# Side-chain changes at a nanobody interface with a DivIVA domain-containing protein

## The starting design

The starting design was a nanobody modelled against a helical surface of a DivIVA domain-containing protein from Acidothermus. Its second complementarity-determining region (CDR2) lay across the helices and supplied most of the contact, while CDR1 and CDR3 reached acidic side chains nearby.

Target sequence, possibly a single domain of the protein: MHDRWQAALEAFGYALLDVENRFEQDPSNVGSFDFSFPDDLGPLPPDLAEIAERLQLRAVELQQRLRAAENAVRERRAAVRAESESLRAEREALLRARRARGAERPMPRYIDTRG

Starting nanobody: QVQLVESGGGSVQAGGSLRLSCAASGNIANIGRYGWFRQAPGKEREGVAALAVVIDYAYYADSVKGRFTVSLDNAKNTVYLQMNSLKPEDTALYYCAARGRNRGGDKLSPSSYDYWGQGTQVTVSA

A model of the two together, with the target as the first chain:
Amino acid sequence: MHDRWQAALEAFGYALLDVENRFEQDPSNVGSFDFSFPDDLGPLPPDLAEIAERLQLRAVELQQRLRAAENAVRERRAAVRAESESLRAEREALLRARRARGAERPMPRYIDTRG
Amino acid sequence: QVQLVESGGGSVQAGGSLRLSCAASGNIANIGRYGWFRQAPGKEREGVAALAVVIDYAYYADSVKGRFTVSLDNAKNTVYLQMNSLKPEDTALYYCAARGRNRGGDKLSPSSYDYWGQGTQVTVSA
Repeated sequence: MHDRWQAALEAFGYALLDVENRFEQDPSNVGSFDFSFPDDLGPLPPDLAEIAERLQLRAVELQQRLRAAENAVRERRAAVRAESESLRAEREALLRARRARGAERPMPRYIDTRG
Repeated sequence: QVQLVESGGGSVQAGGSLRLSCAASGNIANIGRYGWFRQAPGKEREGVAALAVVIDYAYYADSVKGRFTVSLDNAKNTVYLQMNSLKPEDTALYYCAARGRNRGGDKLSPSSYDYWGQGTQVTVSA
């Protein structure tokens, strides 16, 4: 059982390391961190408790950093979308105003074609 | 490819101390475990200590527990084996070994390791 716990903690550590490395390489491409321990490991051996605690704290810190980065990206995309919509609305208003100015000038009625 | 080069072996009287070094080079980013093994003449190679790198956890054979300490200097990519309270039965050729990251496996079995150094002799006289 100790060997299985040690292997699970190593897997947890590598999952953390992999996400940390990807985030350092590209902070704008934020992923998520998910990890599940096997259900049948039993109680944590006492000599692994400090290591498990360190990994848990590291995971919490990573999740906080990823969440903050995700929020920043979401806010930036929302701001870009809002500006794009505003510019589109301005363009439509300008085009509508140009059409309205043309419509204000009386159009001749073509009653007499030849003639 | 990982290359391992041991140093620090020698002769010492019983009760003395030695520190072995293992400089790792090559594709070392993927190393998951380092191990120290030893082989006395006429005996099978046996695991002495191992280090699970990602969790900084050390394992020791019962015969050396409390006397030997394994550590890693990440800046120098060098693994150390500090050997204190040496006994004549610690006399052996000591090997540094490494393996890639993986799940599970016997931490002190030679068959679980892929990369090996040339060995460094430790001789402990009575």

Residues were numbered sequentially along each chain, without an antibody numbering scheme. In CDR2, A52, V54 and I55 gathered around target E10, Y57 lay against target H2, L48 and I51, and Y59 met target Q6. Binder R33, R101 and K107 formed salt bridges with target E10, D18 and D3, respectively.

All structures and effects on binding described here were computed, and none was measured. Each variant was built from the best design so far, called the reference, and compared with it.

## The CDR2 aromatics and CDR3

The first variant carried Y59→F, at a tyrosine that rested against target Q6 and hydrogen-bonded to it. Predicted affinity increased, and the variant became the reference. F59 kept the packing without the hydrogen bond, which suggested that the hydroxyl had not repaid the cost of shedding its surrounding water.

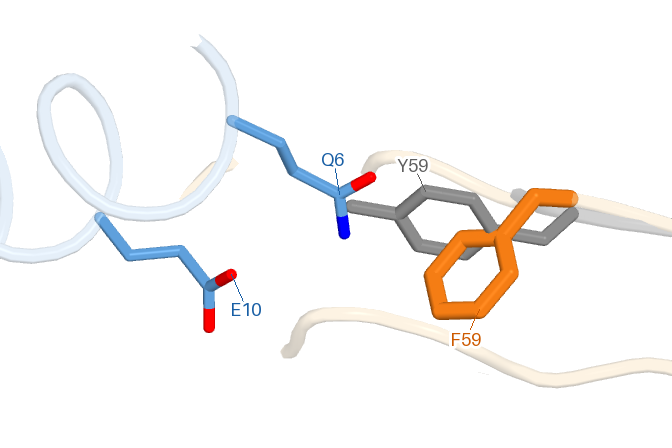
Y59→F beside target Q6 and E10, with the old side chain in gray, the new one in orange and target residues in blue. Here and below, any dashes link polar atoms that lie close in one sampled model; a bond that most other predictions lack is treated as absent in the text.

The next variant combined Y57→N, R101→E and D106→T. Y57 had touched target H2, Q6, L48 and I51 and hydrogen-bonded to D47; R101 had lain on target Y14 and paired with D18; D106 had no lasting contact. Predicted affinity fell sharply, and the reference was kept. N57 retained only target I51, and E101 merely grazed target Y14, although binder N102 gained contact with target A11 and Y14. Losing the ring and placing an acid near target D18 were both plausible causes, but could not be separated.

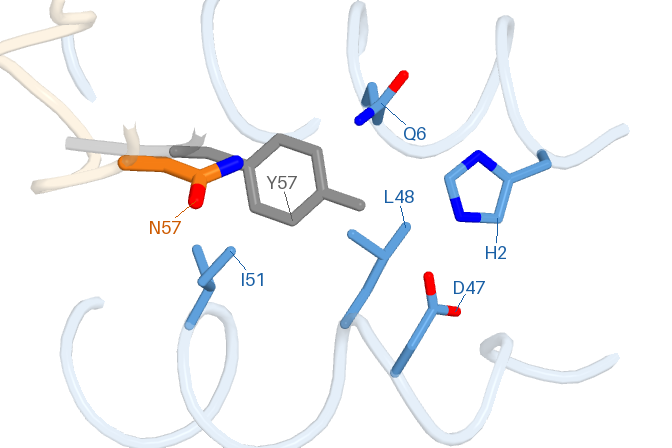
Y57→N among target H2, Q6, D47, L48 and I51.

## The surface around target E10 and Y14

I31→L, G32→I and V54→Y were made together. Both CDR1 residues had brushed target Y14, with G32 also near E10, while V54 sat on target E10, G13 and Y14. The combination was expected to hurt binding severely and was dropped. The nanobody could not be placed with confidence, so no contacts explained the result, though crowding by the larger side chains was possible.

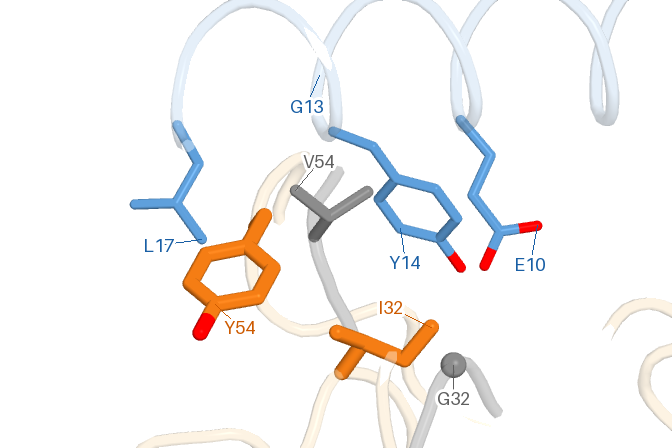
V54→Y and G32→I near target E10, G13, Y14 and L17.

V54→I alone enlarged that same valine, over target E10, G13 and Y14, by one carbon. Predicted affinity was essentially unchanged, and the reference kept valine. Isoleucine preserved those contacts and extended to target L17, apparently too small an addition to matter by itself.

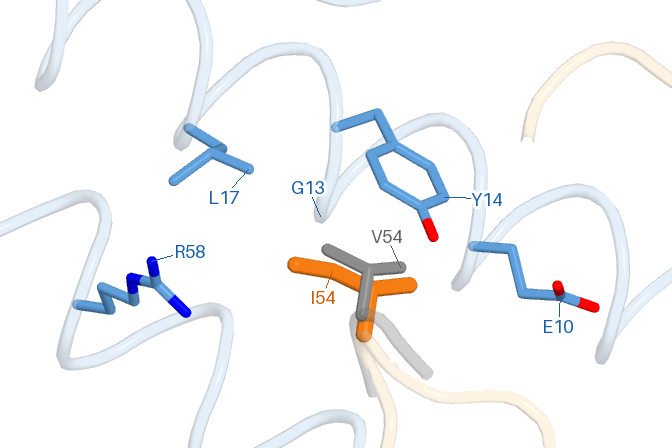
V54→I with target E10, G13, Y14, L17 and R58.

V54→I then reappeared alongside I31→T and R33→Y. I31 had only skimmed target Y14, whereas R33 had formed a salt bridge with target E10. This set was expected to help binding, and all three changes entered the reference. Y33 lay against target E10 and hydrogen-bonded to both it and Q6, I54 again reached target L17, and T31 stayed marginal. Binder A52 no longer packed against target E10, and the bridge from K107 to target D3 was lost. Tyrosine's mix of packing and polar contact may have outweighed these losses, although its contribution was not isolated.

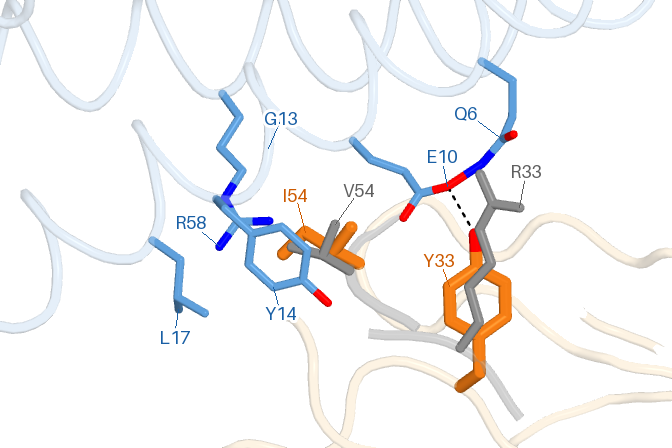
V54→I and R33→Y against target Q6, E10, G13, Y14 and L17.

## Target Q6 and its neighbours

Another variant joined G32→F and Y57→L to the reversal Y33→R. G32 had scarcely met target Y14, Y33 had linked target Q6 and E10, and Y57 had hydrogen-bonded to target H2 and D47 while covering L48 and I51. A large decrease in predicted affinity left the reference in place. No reliable binding geometry emerged, so the loss of two tyrosines and the added bulk at position 32 remained untested explanations.

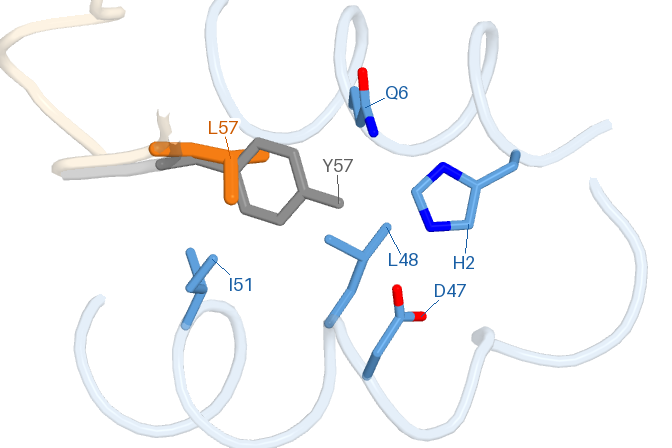
Y57→L beside target H2, Q6, D47, L48 and I51.

F59→H replaced the phenyl ring that rested on target Q6. Predicted affinity rose, and H59 was carried forward. The histidine hydrogen-bonded to target Q6, and binder Y57 gained packing against target D47. Because the original tyrosine had also made a hydrogen bond yet fared worse than phenylalanine, the bond alone was an insufficient explanation. The smaller imidazole ring perhaps offered it in a better geometry.

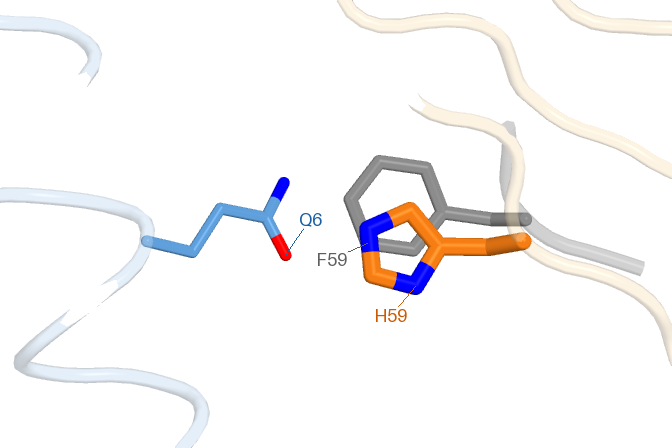
F59→H next to target Q6.

## The aliphatic centre of CDR2

I54→Y placed an aromatic ring where isoleucine had covered target E10, G13, Y14 and L17. The change was expected to hurt greatly and was not retained. Y54 touched target Y14 and L17 but left E10 and G13, and binder Y57 lost its packing against target D47. A glycine leaves a shallow hollow on a helix, and the one at target G13 probably accommodated valine or isoleucine better than a long, rigid ring.

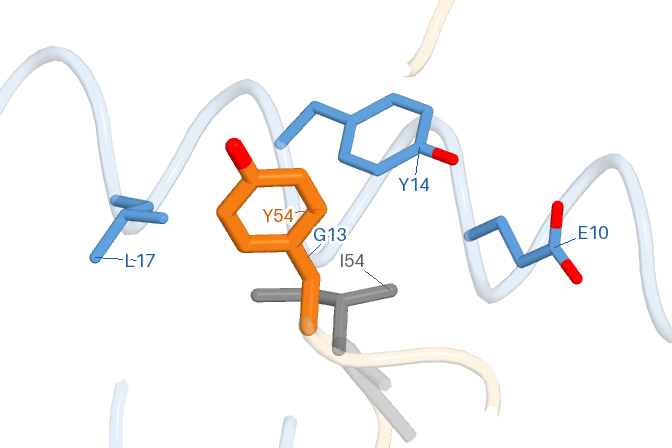
I54→Y over target E10, G13, Y14 and L17.

Y33→V, A52→K and I54→V came as a set. Y33 had hydrogen-bonded to target Q6 and E10, A52 had hardly touched that pair, and I54 had extended to target L17. Predicted affinity decreased, so the reference stood. K52 hydrogen-bonded to target Q6 and formed a salt bridge with E10, but V33 made no stable contact and V54 fell short of target L17. Binder I55 also lost its contact with target Q6 and its backbone hydrogen bond to target R54, and Y57 its hydrogen bond to target H2. The lysine seemingly took over the partners of Y33 without compensating for the wider loosening.

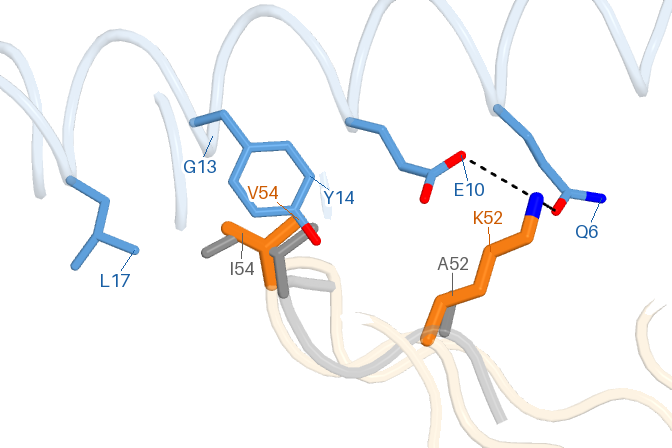
I54→V and A52→K near target Q6, E10, G13, Y14 and L17.

I55→E introduced a charge at a residue that had nestled among target Q6, L9, E10 and I51, with a backbone hydrogen bond to target R54. Predicted affinity dropped steeply, and isoleucine was kept. The model gave no trustworthy placement to inspect, but a carboxylate would probably be costly beside hydrophobic side chains and the like charge of target E10.

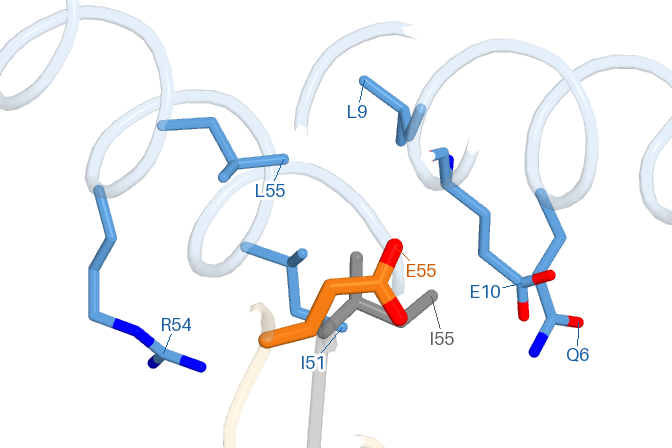
I55→E among target Q6, L9, E10, I51, R54 and L55.

## Charged positions near target D18 and R54

R101→T shortened the CDR3 arginine that lay on target Y14 and paired with D18. It was expected to hurt binding and was set aside. Threonine still contacted target Y14, leaving the missing salt bridge as the likely cause.

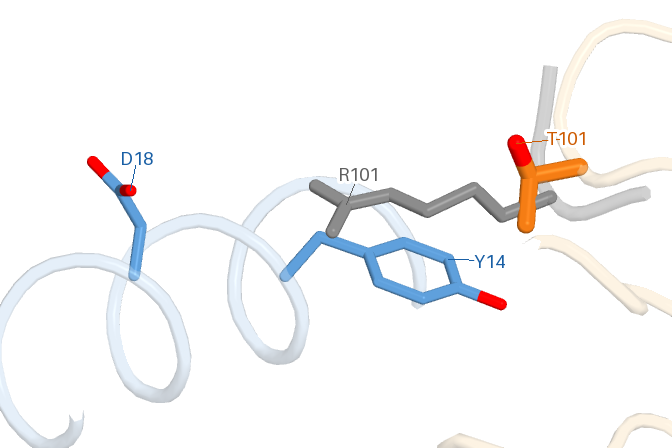
R101→T beside target Y14 and D18.

D56→N neutralized a CDR2 aspartate in faint contact with target R54. Predicted affinity stayed about level, and the reference retained D56. N56 had no persistent partner, consistent with a position that contributed little in either form.

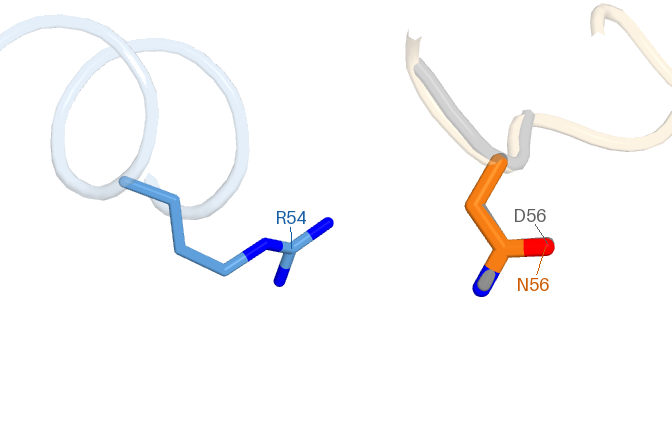
D56→N near target R54.

## Across CDR2 and CDR3

I54→M, Y57→R and H59→F altered the isoleucine over target G13, the tyrosine spanning target H2, Q6, D47, L48 and I51, and the histidine bonded to target Q6. Together they lowered predicted affinity greatly, and none was adopted. R57 formed a salt bridge with target D47 and still reached H2 and L48, but not Q6 or I51. M54 kept only target G13 and Y14, F59 touched target Q6 without a hydrogen bond, and I55 lost its backbone bond to target R54. The new charge pair apparently could not offset these scattered losses.

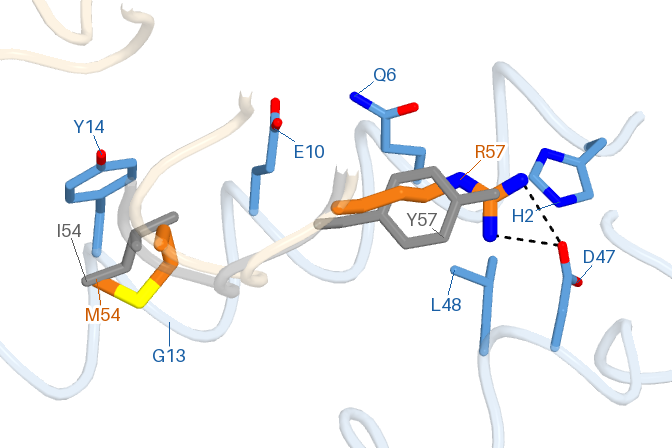
Y57→R and I54→M with target H2, Q6, E10, G13, Y14, D47 and L48.

The reversals I54→V and H59→Y were combined with K107→Y. I54 had reached target L17, H59 had hydrogen-bonded to target Q6, and K107 had only brushed that glutamine. The variant was expected to hurt binding badly, and the reference was unchanged. V54 lost target L17, Y59 met target Q6 without a hydrogen bond, and Y107 made only glancing contacts. Binder Y33 also lost its bond to target Q6, and Y57 its packing against target D47. Since valine and isoleucine had earlier performed alike, disturbance around target Q6 seemed the likelier cause.

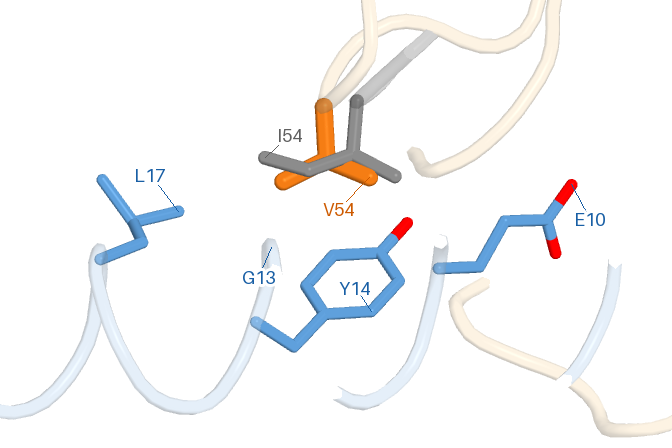
I54→V over target E10, G13, Y14 and L17.

A52→P, I55→L and R101→G changed an alanine at the edge of target Q6 and E10, the isoleucine against target L9 and I51, and the arginine paired with target D18. Predicted affinity decreased by a wide margin, and the variant was discarded. Its placement was too uncertain to yield contacts. Proline could have distorted CDR2, leucine could have fitted less well, and glycine could not supply the salt bridge.

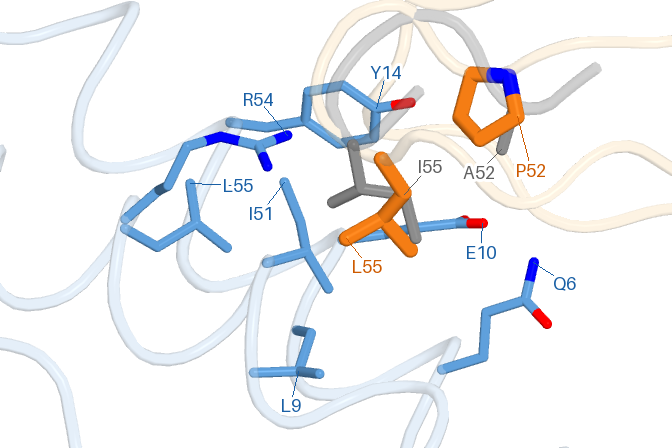
I55→L and A52→P near target Q6, L9, E10, Y14, I51, R54 and L55.

## The interface as a whole

The best design overall carried I31→T, R33→Y, V54→I and Y59→H. Its predicted affinity was far higher than that of the starting design, and its interface was modelled with confidence.

Final nanobody: QVQLVESGGGSVQAGGSLRLSCAASGNIANTGYYGWFRQAPGKEREGVAALAVIIDYAHYADSVKGRFTVSLDNAKNTVYLQMNSLKPEDTALYYCAARGRNRGGDKLSPSSYDYWGQGTQVTVSA

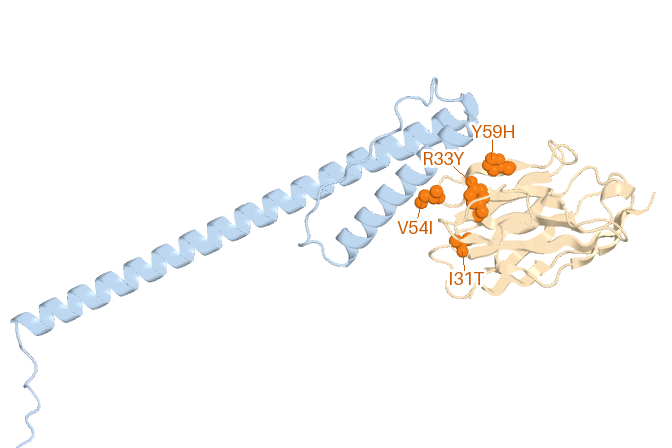
The whole final complex, with the target in pale blue, the binder in pale orange and side chains that differ from the start as orange spheres.

The predictions favored an interface carried by CDR2, with a branched aliphatic residue at binder position 54 over target G13, isoleucine at 55 against target L9 and I51, and tyrosine at 57 between target H2 and the D47 region. Around this centre they favored histidine at 59 for target Q6 and arginine at 101 for target Y14 and D18. Tyrosine at 33 appeared to suit target Q6 and E10, although the evidence for both tyrosines came only from combined changes.

The predictions disfavored tyrosine at binder position 54, an acid at 55 and loss of the positive charge at 101. Less directly, they also argued against bulk at 32 and against giving up the rings at 33 or 57, even where a new salt bridge formed in return.